# Side-chain swaps in a minibinder against riboflavin synthase

The target is bacterial riboflavin synthase.

Target sequence: MFTGIIEDVGQVYRWRMRRGAGVLTLTTRLPLGGMKIGSSLAVNGVCLTVVAKAARRVTVDVSPETIKRTSFSGLKAGDPVNLERPLRLNDRLGGHLVTGHVDGVGVVEGIKKQGKFTCYSFRVPAALGRLLVPKGSVAVDGISLTVNDCGRRYFSVAVIPHTLERTNLRPRRLGDKVNVETDLIGKYIQKLVPSKHETRKRR

Starting binder sequence: SEREERVAQRAKEIARRYERLIVTARTQRGVLRYLRRARRELRGVRPRLRKRLVAVLRKLARRRLAFIEEENARANQ

Structure prediction before any mutation:
């Protein structure tokens, strides 16, 4: 379980898939001395189990189910990946809670600078789009972000320079696939309370 | 309405509190206790909203229980 604040942008060293399952080796600047074999690591927002570590490399197993639900089948050596270690007992939540269970895959559909912000737009399946609400929380490749605008098959986020510099969003291009996790608590609360846009319909 | 907004805000505060308690609980007994308390505190919430919030909290509890069990198994090696 994670915060959605990225600790390191690692790099894919080797990605091997066999019969739908995978073994992913990453380079990272995270301190590996305190990282135990069998512990969890979020990779682009996907909670995975550490099976080996050596020097500045970490190896994780990737299940067939994870490969089907995420962007992992498209990973290549050299790709930047967002890394976050699990919540510690005394950690403060900086964003919303990120579980590391990806709800689906989005595709980068637009990237536009607007003053200090960079706005990213994503195309998503309707089943995923229905889980999003304006001003709600979303995790994109494990990055906790606020939904700027959304519709049936899309959403957008506004990203500050600090987040661009510390995540894999900076090198993202149109057509890139990203992992998306929605905030269901936030959705259910927000969808049941009329907004100012909706209150004029009630008499 | 203002009343609906206050009920939803209280439900959000309860759900976010127990989300945090469940995901940081150190024992299986603690996880289950927090889930039971959350269900009880949400009784004042509209049935449809309560059902959905409890379902999300139950999913988080299952994941936390699995993490604790895996950690306990590792400690016994």
């Amino acid at each position: 379980m994670f915060t959605g604040i990225i600790e390191d942008v690692g790099q894919v060293y080797r990605w091997r898939m066999r019969r739908g399952a995978g073994v992913l080796t990453l380079t990272t600047r995270l301190p590996l001395g305190g990282m135990k074999i069998g512990s969890s690591l979020a990779v682009n927002g996907v909670c995975l189990t550490v099976v080996a570590k050596a020097a500045r490399r970490v190896t994780v197993d990737v299940s067939p189910e994870t490969i089907k639900r995420t962007s992992f089948s498209g990973l290549k050596a050299g790709d930047p990946v967002n890394l976050e270690r699990p919540l510690r007992l005394n950690d403060r939540l900086g964003g919303h809670l990120v579980t590391g269970h990806v709800d689906g895959v989005g595709v980068v559909e637009g990237i536009k600078k607007q003053g200090k912000f960079t706005c990213y737009s994503f195309r998503v399946p309707a089943a995923l789009g229905r889980l999003l609400v304006p001003k709600g929380s979303v995790a994109v490749d494990g990055i906790s972000l606020t939904v700027n605008d959304c519709g049936r098959r899309y959403f957008s986020v506004a990203v500050i320079p600090h987040t661009l510099e510390r995540t894999n969003l900076r090198p993202r291009r149109l057509g890139d696939k990203v992992n998306v996790e929605t905030d269901l608590i936030g959705k259910y609360i927000q969808k049941l309370v009329p907004s100012k846009h909706e209150t004029r319909k009630r008499r | 309405s203002e009343r609906e907004e206050r009920v939803a805000q209280r439900a959000k505060e309860i759900a976010r509190r127990y989300e945090r308690l469940i995901v940081t609980a150190r024992t299986q007994r603690g996880v289950l206790r927090y889930l039971r308390r959350a269900r009880r505190e949400l009784r004042g919430v509209r049935p449809r909203l309560r059902k959905r919030l409890v379902a999300v909290l139950r999913k988080l509890a299952r994941r936390r229980l699995a993490f604790i069990e895996e950690e306990n198994a590792r400690a016994n090696q």

All structures and outcomes here are computed, not measured, and real binding may differ.

## 1. Glu4 to Gln and Glu5 to Ile

Once Glu4 to Gln and Glu5 to Ile are introduced, the binder is predicted to be about as tight as its parent, the starting design. Both helix 1 glutamates touch target Val193, Glu4 only faintly, whereas neither replacement keeps a steady contact. Binder Arg63 also loses its hydrogen bond to target His101. These contacts seem dispensable, and the parent stays.

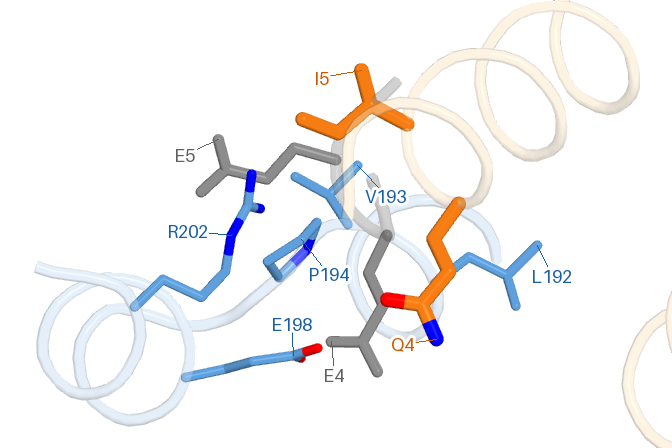
Glu4 to Gln and Glu5 to Ile near target Val193 and Pro194, with old side chains gray, new ones orange and target residues blue. Only one of the repeated predictions is pictured each time, with dashes for its possible hydrogen bonds; the text counts only contacts that most of the models share.

## 2. Arg20 to Glu and Leu57 to His

Swapping Arg20 to Glu and Leu57 to His is likely detrimental to binding, so the parent is kept. Originally, binder Arg20 grazes target Leu93 and binder Leu57 has no lasting target contact. The mutant cannot be placed reliably, which could reflect the charge reversal, a disturbed binder core, or both.

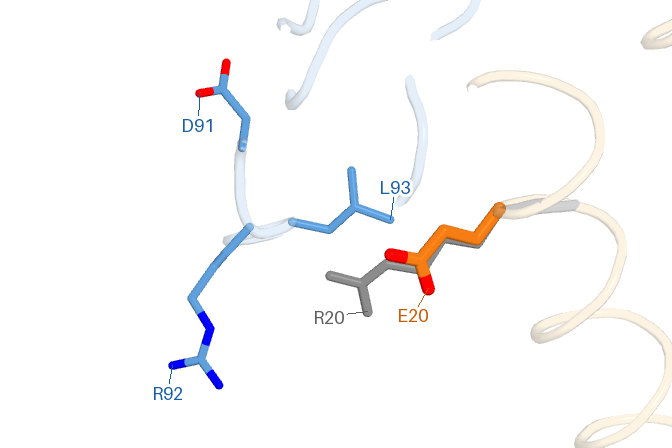
Arg20 to Glu, overlaid on the parent's pose, near target Asp91, Arg92 and Leu93.

## 3. Leu49 to Ser

The Leu49 to Ser mutant, modelled with the target, is seemingly a weaker binder and is dropped. From helix 3, the leucine rests against target Tyr188, Ile189 and Leu192. With serine the binding position becomes uncertain, probably because a small polar group cannot cover this hydrophobic patch.

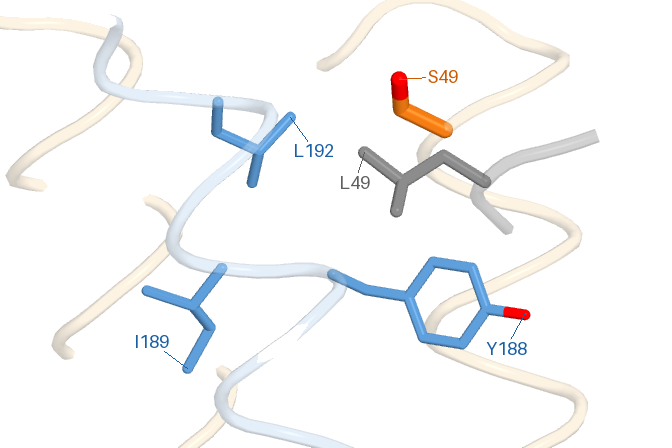
Leu49 to Ser beside target Tyr188, Ile189 and Leu192.

## 4. Glu4 to Asp

The Glu4 to Asp form is expected to grip the target about as tightly as the parent, which is retained. The shorter acid gives up faint contacts with target Val193 and Pro194, and binder Arg63 again loses its bond to target His101. Position 4 appears peripheral.

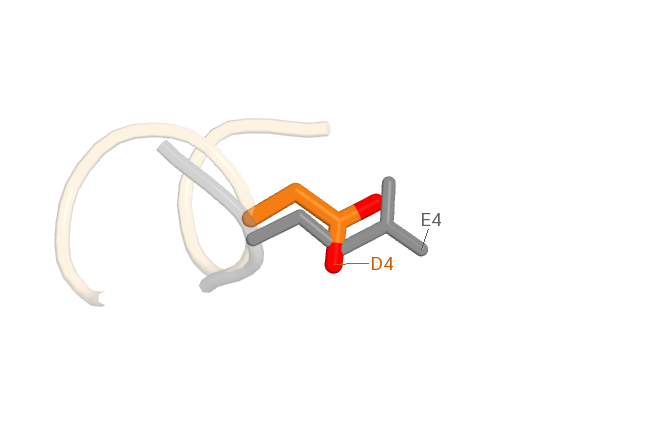
Glu4 to Asp, with the parent overlaid on the mutant's pose and no target residue near enough to draw.

## 5. Arg46 to Leu and Arg52 to Phe

With Arg46 to Leu and Arg52 to Phe, predicted affinity declines sharply, and the pair is discarded. In the parent, loop residue Arg46 hydrogen-bonds to the backbone of target Leu192, and binder Arg52 lies against target Tyr188. The mutant has no dependable placement. Leucine's side chain cannot make that bond, but either swap could be responsible.

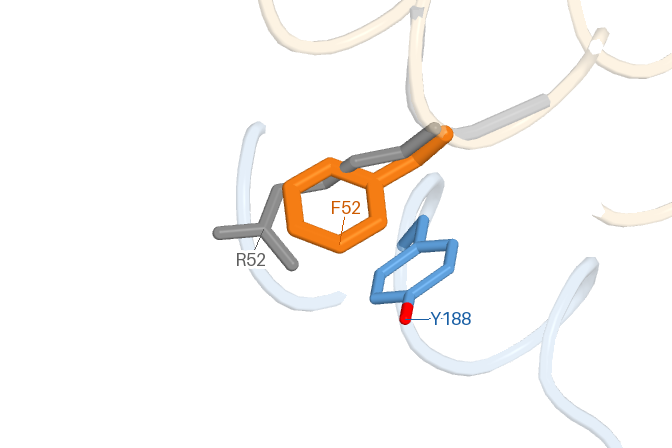
Arg52 to Phe, overlaid on the parent's pose, beside target Tyr188.

## 6. Val56 to Tyr

Changing Val56 to Tyr tightens the binder's computed hold, and this mutant becomes the parent. The helix 3 valine contacts target Leu184 and Tyr188, and the larger ring also reaches Ile185.

Elsewhere, binder Arg20 gains hydrogen bonds to the backbone of target Leu93 and Gly95, and binder Arg26 meets target Asn90. Binder Ala15 eases off target Ile185, while binder Leu49 and Arg52 lose their packing against target Tyr188. The gain may owe as much to this rearrangement as to the ring itself.

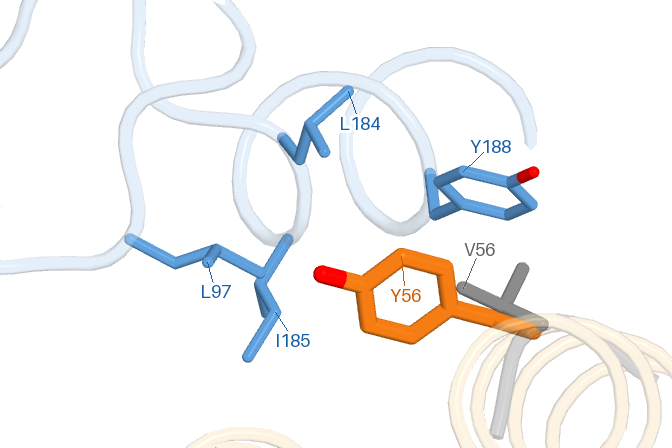
Val56 to Tyr, with the earlier binder overlaid on the mutant's pose, among target Leu97, Leu184, Ile185 and Tyr188.

## 7. Ala15 to Gly and Arg16 to His

Once Ala15 to Gly and Arg16 to His are introduced, the binder becomes tighter in the prediction, and both swaps are carried forward. Binder position 15 only brushes target Ile185, before and after. At position 16, histidine keeps arginine's contact with target Ile185 and trades a salt bridge with target Asp183 for a hydrogen bond and close packing. Binder Arg52 also regains target Tyr188. The compact ring may fit better here, although neither swap is tested alone.

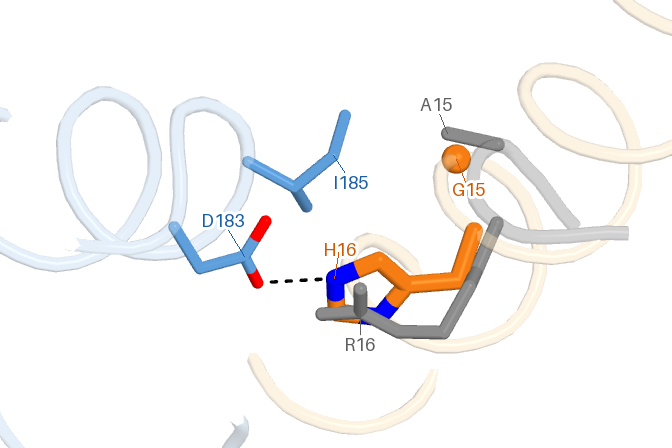
Ala15 to Gly and Arg16 to His beside target Asp183 and Ile185.

## 8. Arg63 to Glu

Arg63 to Glu is likely neutral for binding, leaving the parent unchanged. Arginine leans on target Met1, which glutamate only skims. Tolerance of a reversed charge suggests that this contact contributes little.

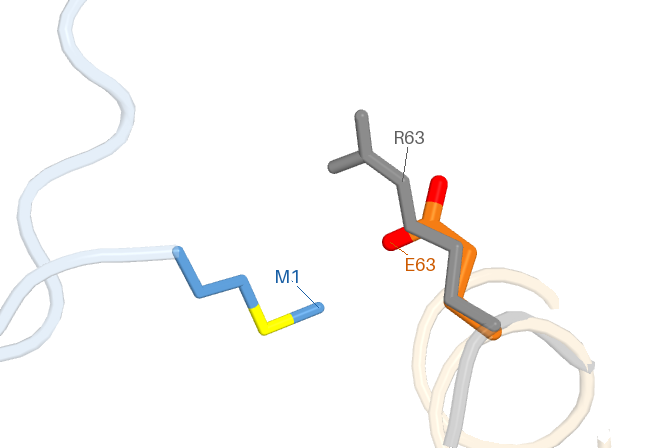
Arg63 to Glu beside target Met1.

## 9. Ala8 to Gly and Leu49 to Arg

Modelled in the complex, the mutant with Ala8 to Gly and Leu49 to Arg appears a much weaker binder and is set aside. Glycine loses alanine's slight contacts with target Ile189 and Val193, while arginine keeps leucine's contact with target Leu192 but loses Ile189. As with serine, a polar residue at 49 probably suits this patch poorly, though glycine may also destabilize helix 1.

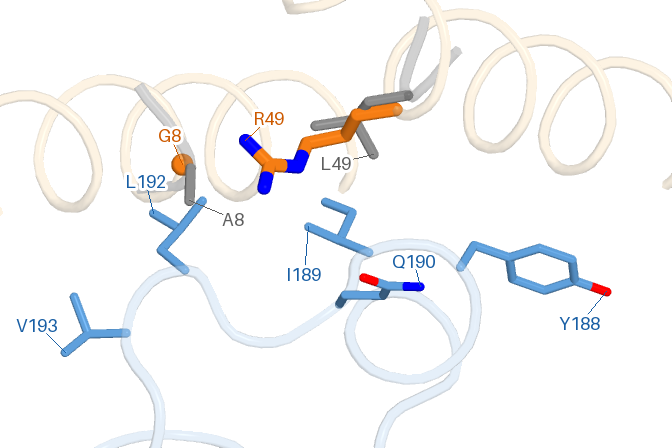
Ala8 to Gly and Leu49 to Arg near target Ile189, Leu192 and Val193.

## 10. Lys12 to Asp

The Lys12 to Asp form is predicted to grip less tightly and is not kept. Lysine lies against target Ile185, whereas aspartate touches target Ile189 and sits close to target Asp183. Repulsion between the two acids is a plausible cause.

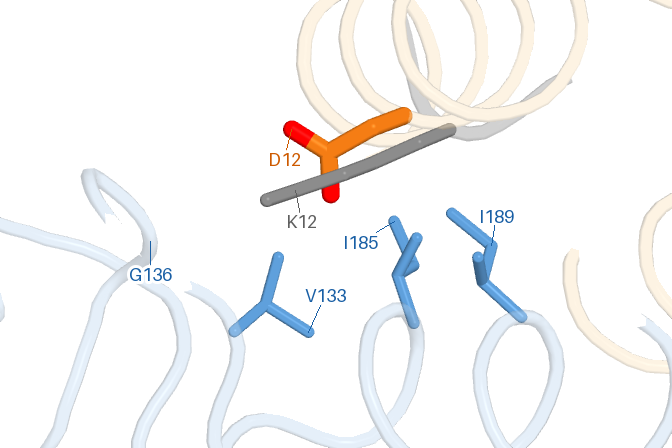
Lys12 to Asp near target Val133, Ile185 and Ile189.

## 11. Arg20 to Thr

For the Arg20 to Thr mutant, computed affinity declines, so arginine stays. Threonine still touches target Leu93, but the hydrogen bonds to the backbone of target Leu93 and Gly95 disappear. Reaching that loop seems to need a long hydrogen-bond donor, which the earlier glutamate also fails to supply.

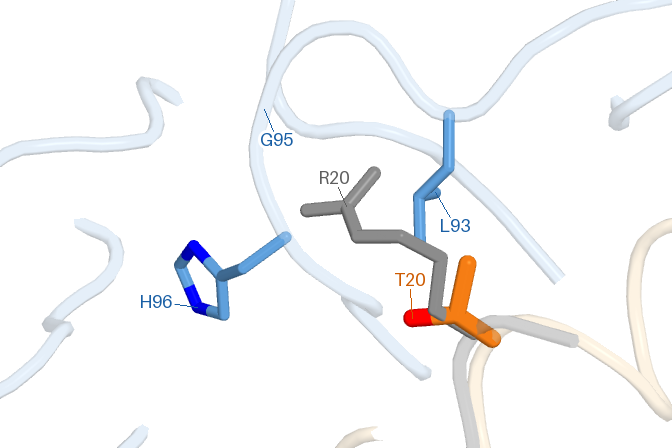
Arg20 to Thr beside target Leu93, Gly95 and His96.

## 12. Arg74 to Glu

Changing Arg74 to Glu leaves the modelled hold neither tighter nor looser, and the parent stands. The swap removes a positive charge near target Lys36, but glutamate finds no steady partner, and binder Arg52 loses target Tyr188. Any relief of repulsion seems small or offset.

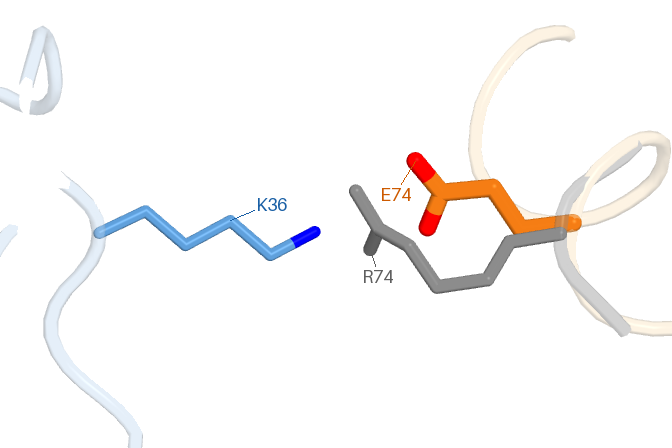
Arg74 to Glu near target Lys36.

## 13. Gly15 to Phe

Once Gly15 to Phe is introduced, the binder is expected to become much weaker, and glycine is retained. Glycine sits just within reach of target Ile185, while the mutant has no convincing bound arrangement. A space that accepts glycine or alanine probably cannot hold an aromatic ring.

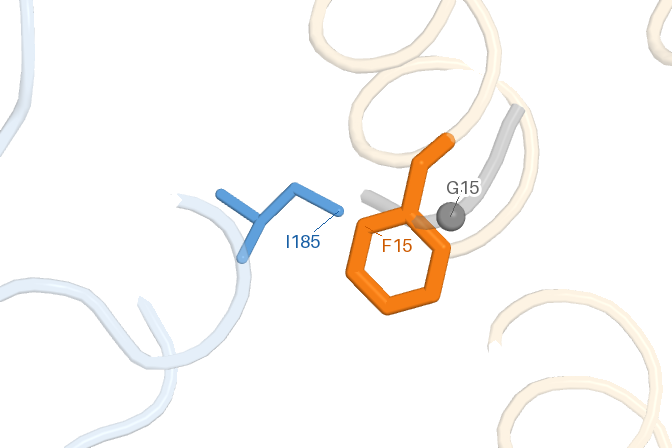
Gly15 to Phe beside target Ile185.

## 14. Arg3 to Trp

Relative to the parent, Arg3 to Trp is likely neutral for binding and is not adopted. Neither side chain, near the start of helix 1, engages the target consistently, so the added bulk presumably has nothing to settle against.

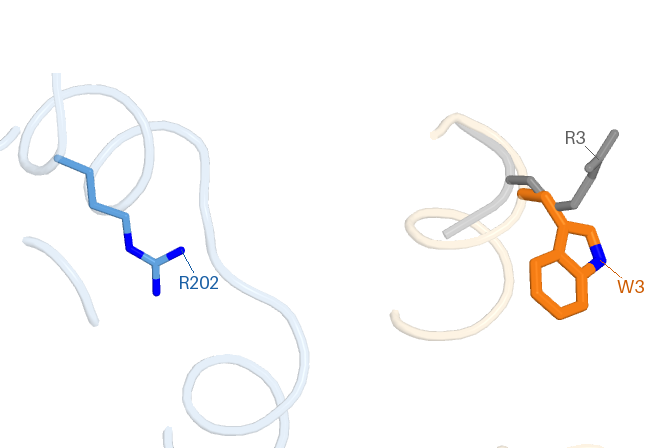
Arg3 to Trp near target Arg202.

## 15. Tyr56 to Val

The Tyr56 to Val mutant, as modelled, is seemingly a stronger binder and becomes the parent. Valine keeps target Leu184 and Tyr188 but gives up Ile185. Binder Lys12 also leaves target Ile185, while binder Leu60 gains target Leu184.

This reverses a swap that helps in mutant 6. The binder now carries Gly15 and His16, so the preference at 56 may depend on these residues, which approach the same target Ile185. The contacts alone do not settle why.

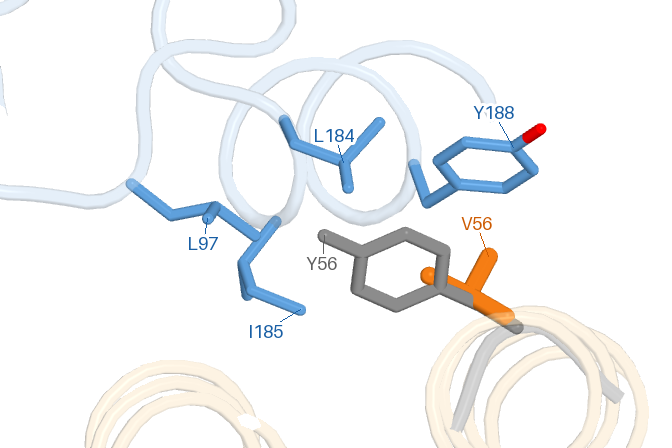
Tyr56 to Val among target Leu97, Leu184, Ile185 and Tyr188.

## 16. Lys12 to Ala and Arg26 to Glu

The form with Lys12 to Ala and Arg26 to Glu is predicted to grip far less tightly, so the parent remains. Lysine contacts target Ile189, and the loop arginine both touches target Asn90 and hydrogen-bonds to its backbone. The mutant's position on the target is unresolved, and losing either long, basic side chain could account for the decline.

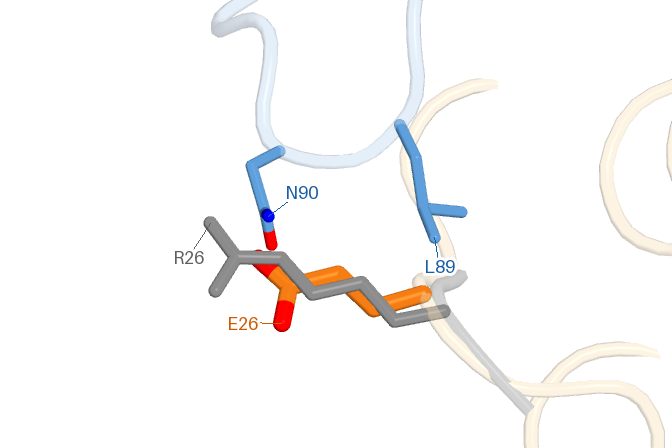
Arg26 to Glu, overlaid on the parent's pose, near target Leu89 and Asn90.

## What the predictions favor

The best design is mutant 15, which differs from the start only by Ala15 to Gly and Arg16 to His and is predicted to bind far better.

Final binder sequence: SEREERVAQRAKEIGHRYERLIVTARTQRGVLRYLRRARRELRGVRPRLRKRLVAVLRKLARRRLAFIEEENARANQ

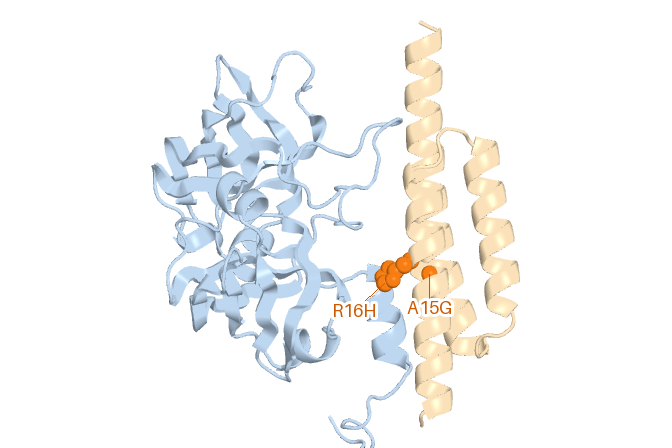
The whole final complex, with the target pale blue, the binder pale orange and the changes from the start, Ala15 to Gly and Arg16 to His, as orange spheres.

The predictions favor hydrophobic cover for the target helix from Leu184 to Leu192, supplied by binder Leu49, Leu53, Val56 and Leu60. Leucine at 49 has direct support, while the choice between valine and tyrosine at 56 depends on context. Facing target Asp183 and Ile185, the preferred binder pair is Gly15 with His16, accompanied by valine at 56.

Long, basic side chains are favored at binder position 12, beside the target helix, and at 20, which bonds to the target's loop backbone. Binder Arg26 and the Arg46 and Arg52 pair also seem worth keeping, though the evidence comes only from double swaps. Binder Arg64, Phe67 and Glu71 surround target Leu89, and binder Glu19 and Val23 meet target Leu97, but these, like Leu53, are untested.

On the binder, the predictions argue against bulk at 15, an acid at 12, a short side chain at 20 and polar residues at 49. Positions 3, 4, 5, 63 and 74 tolerate the swaps tried without any clear gain.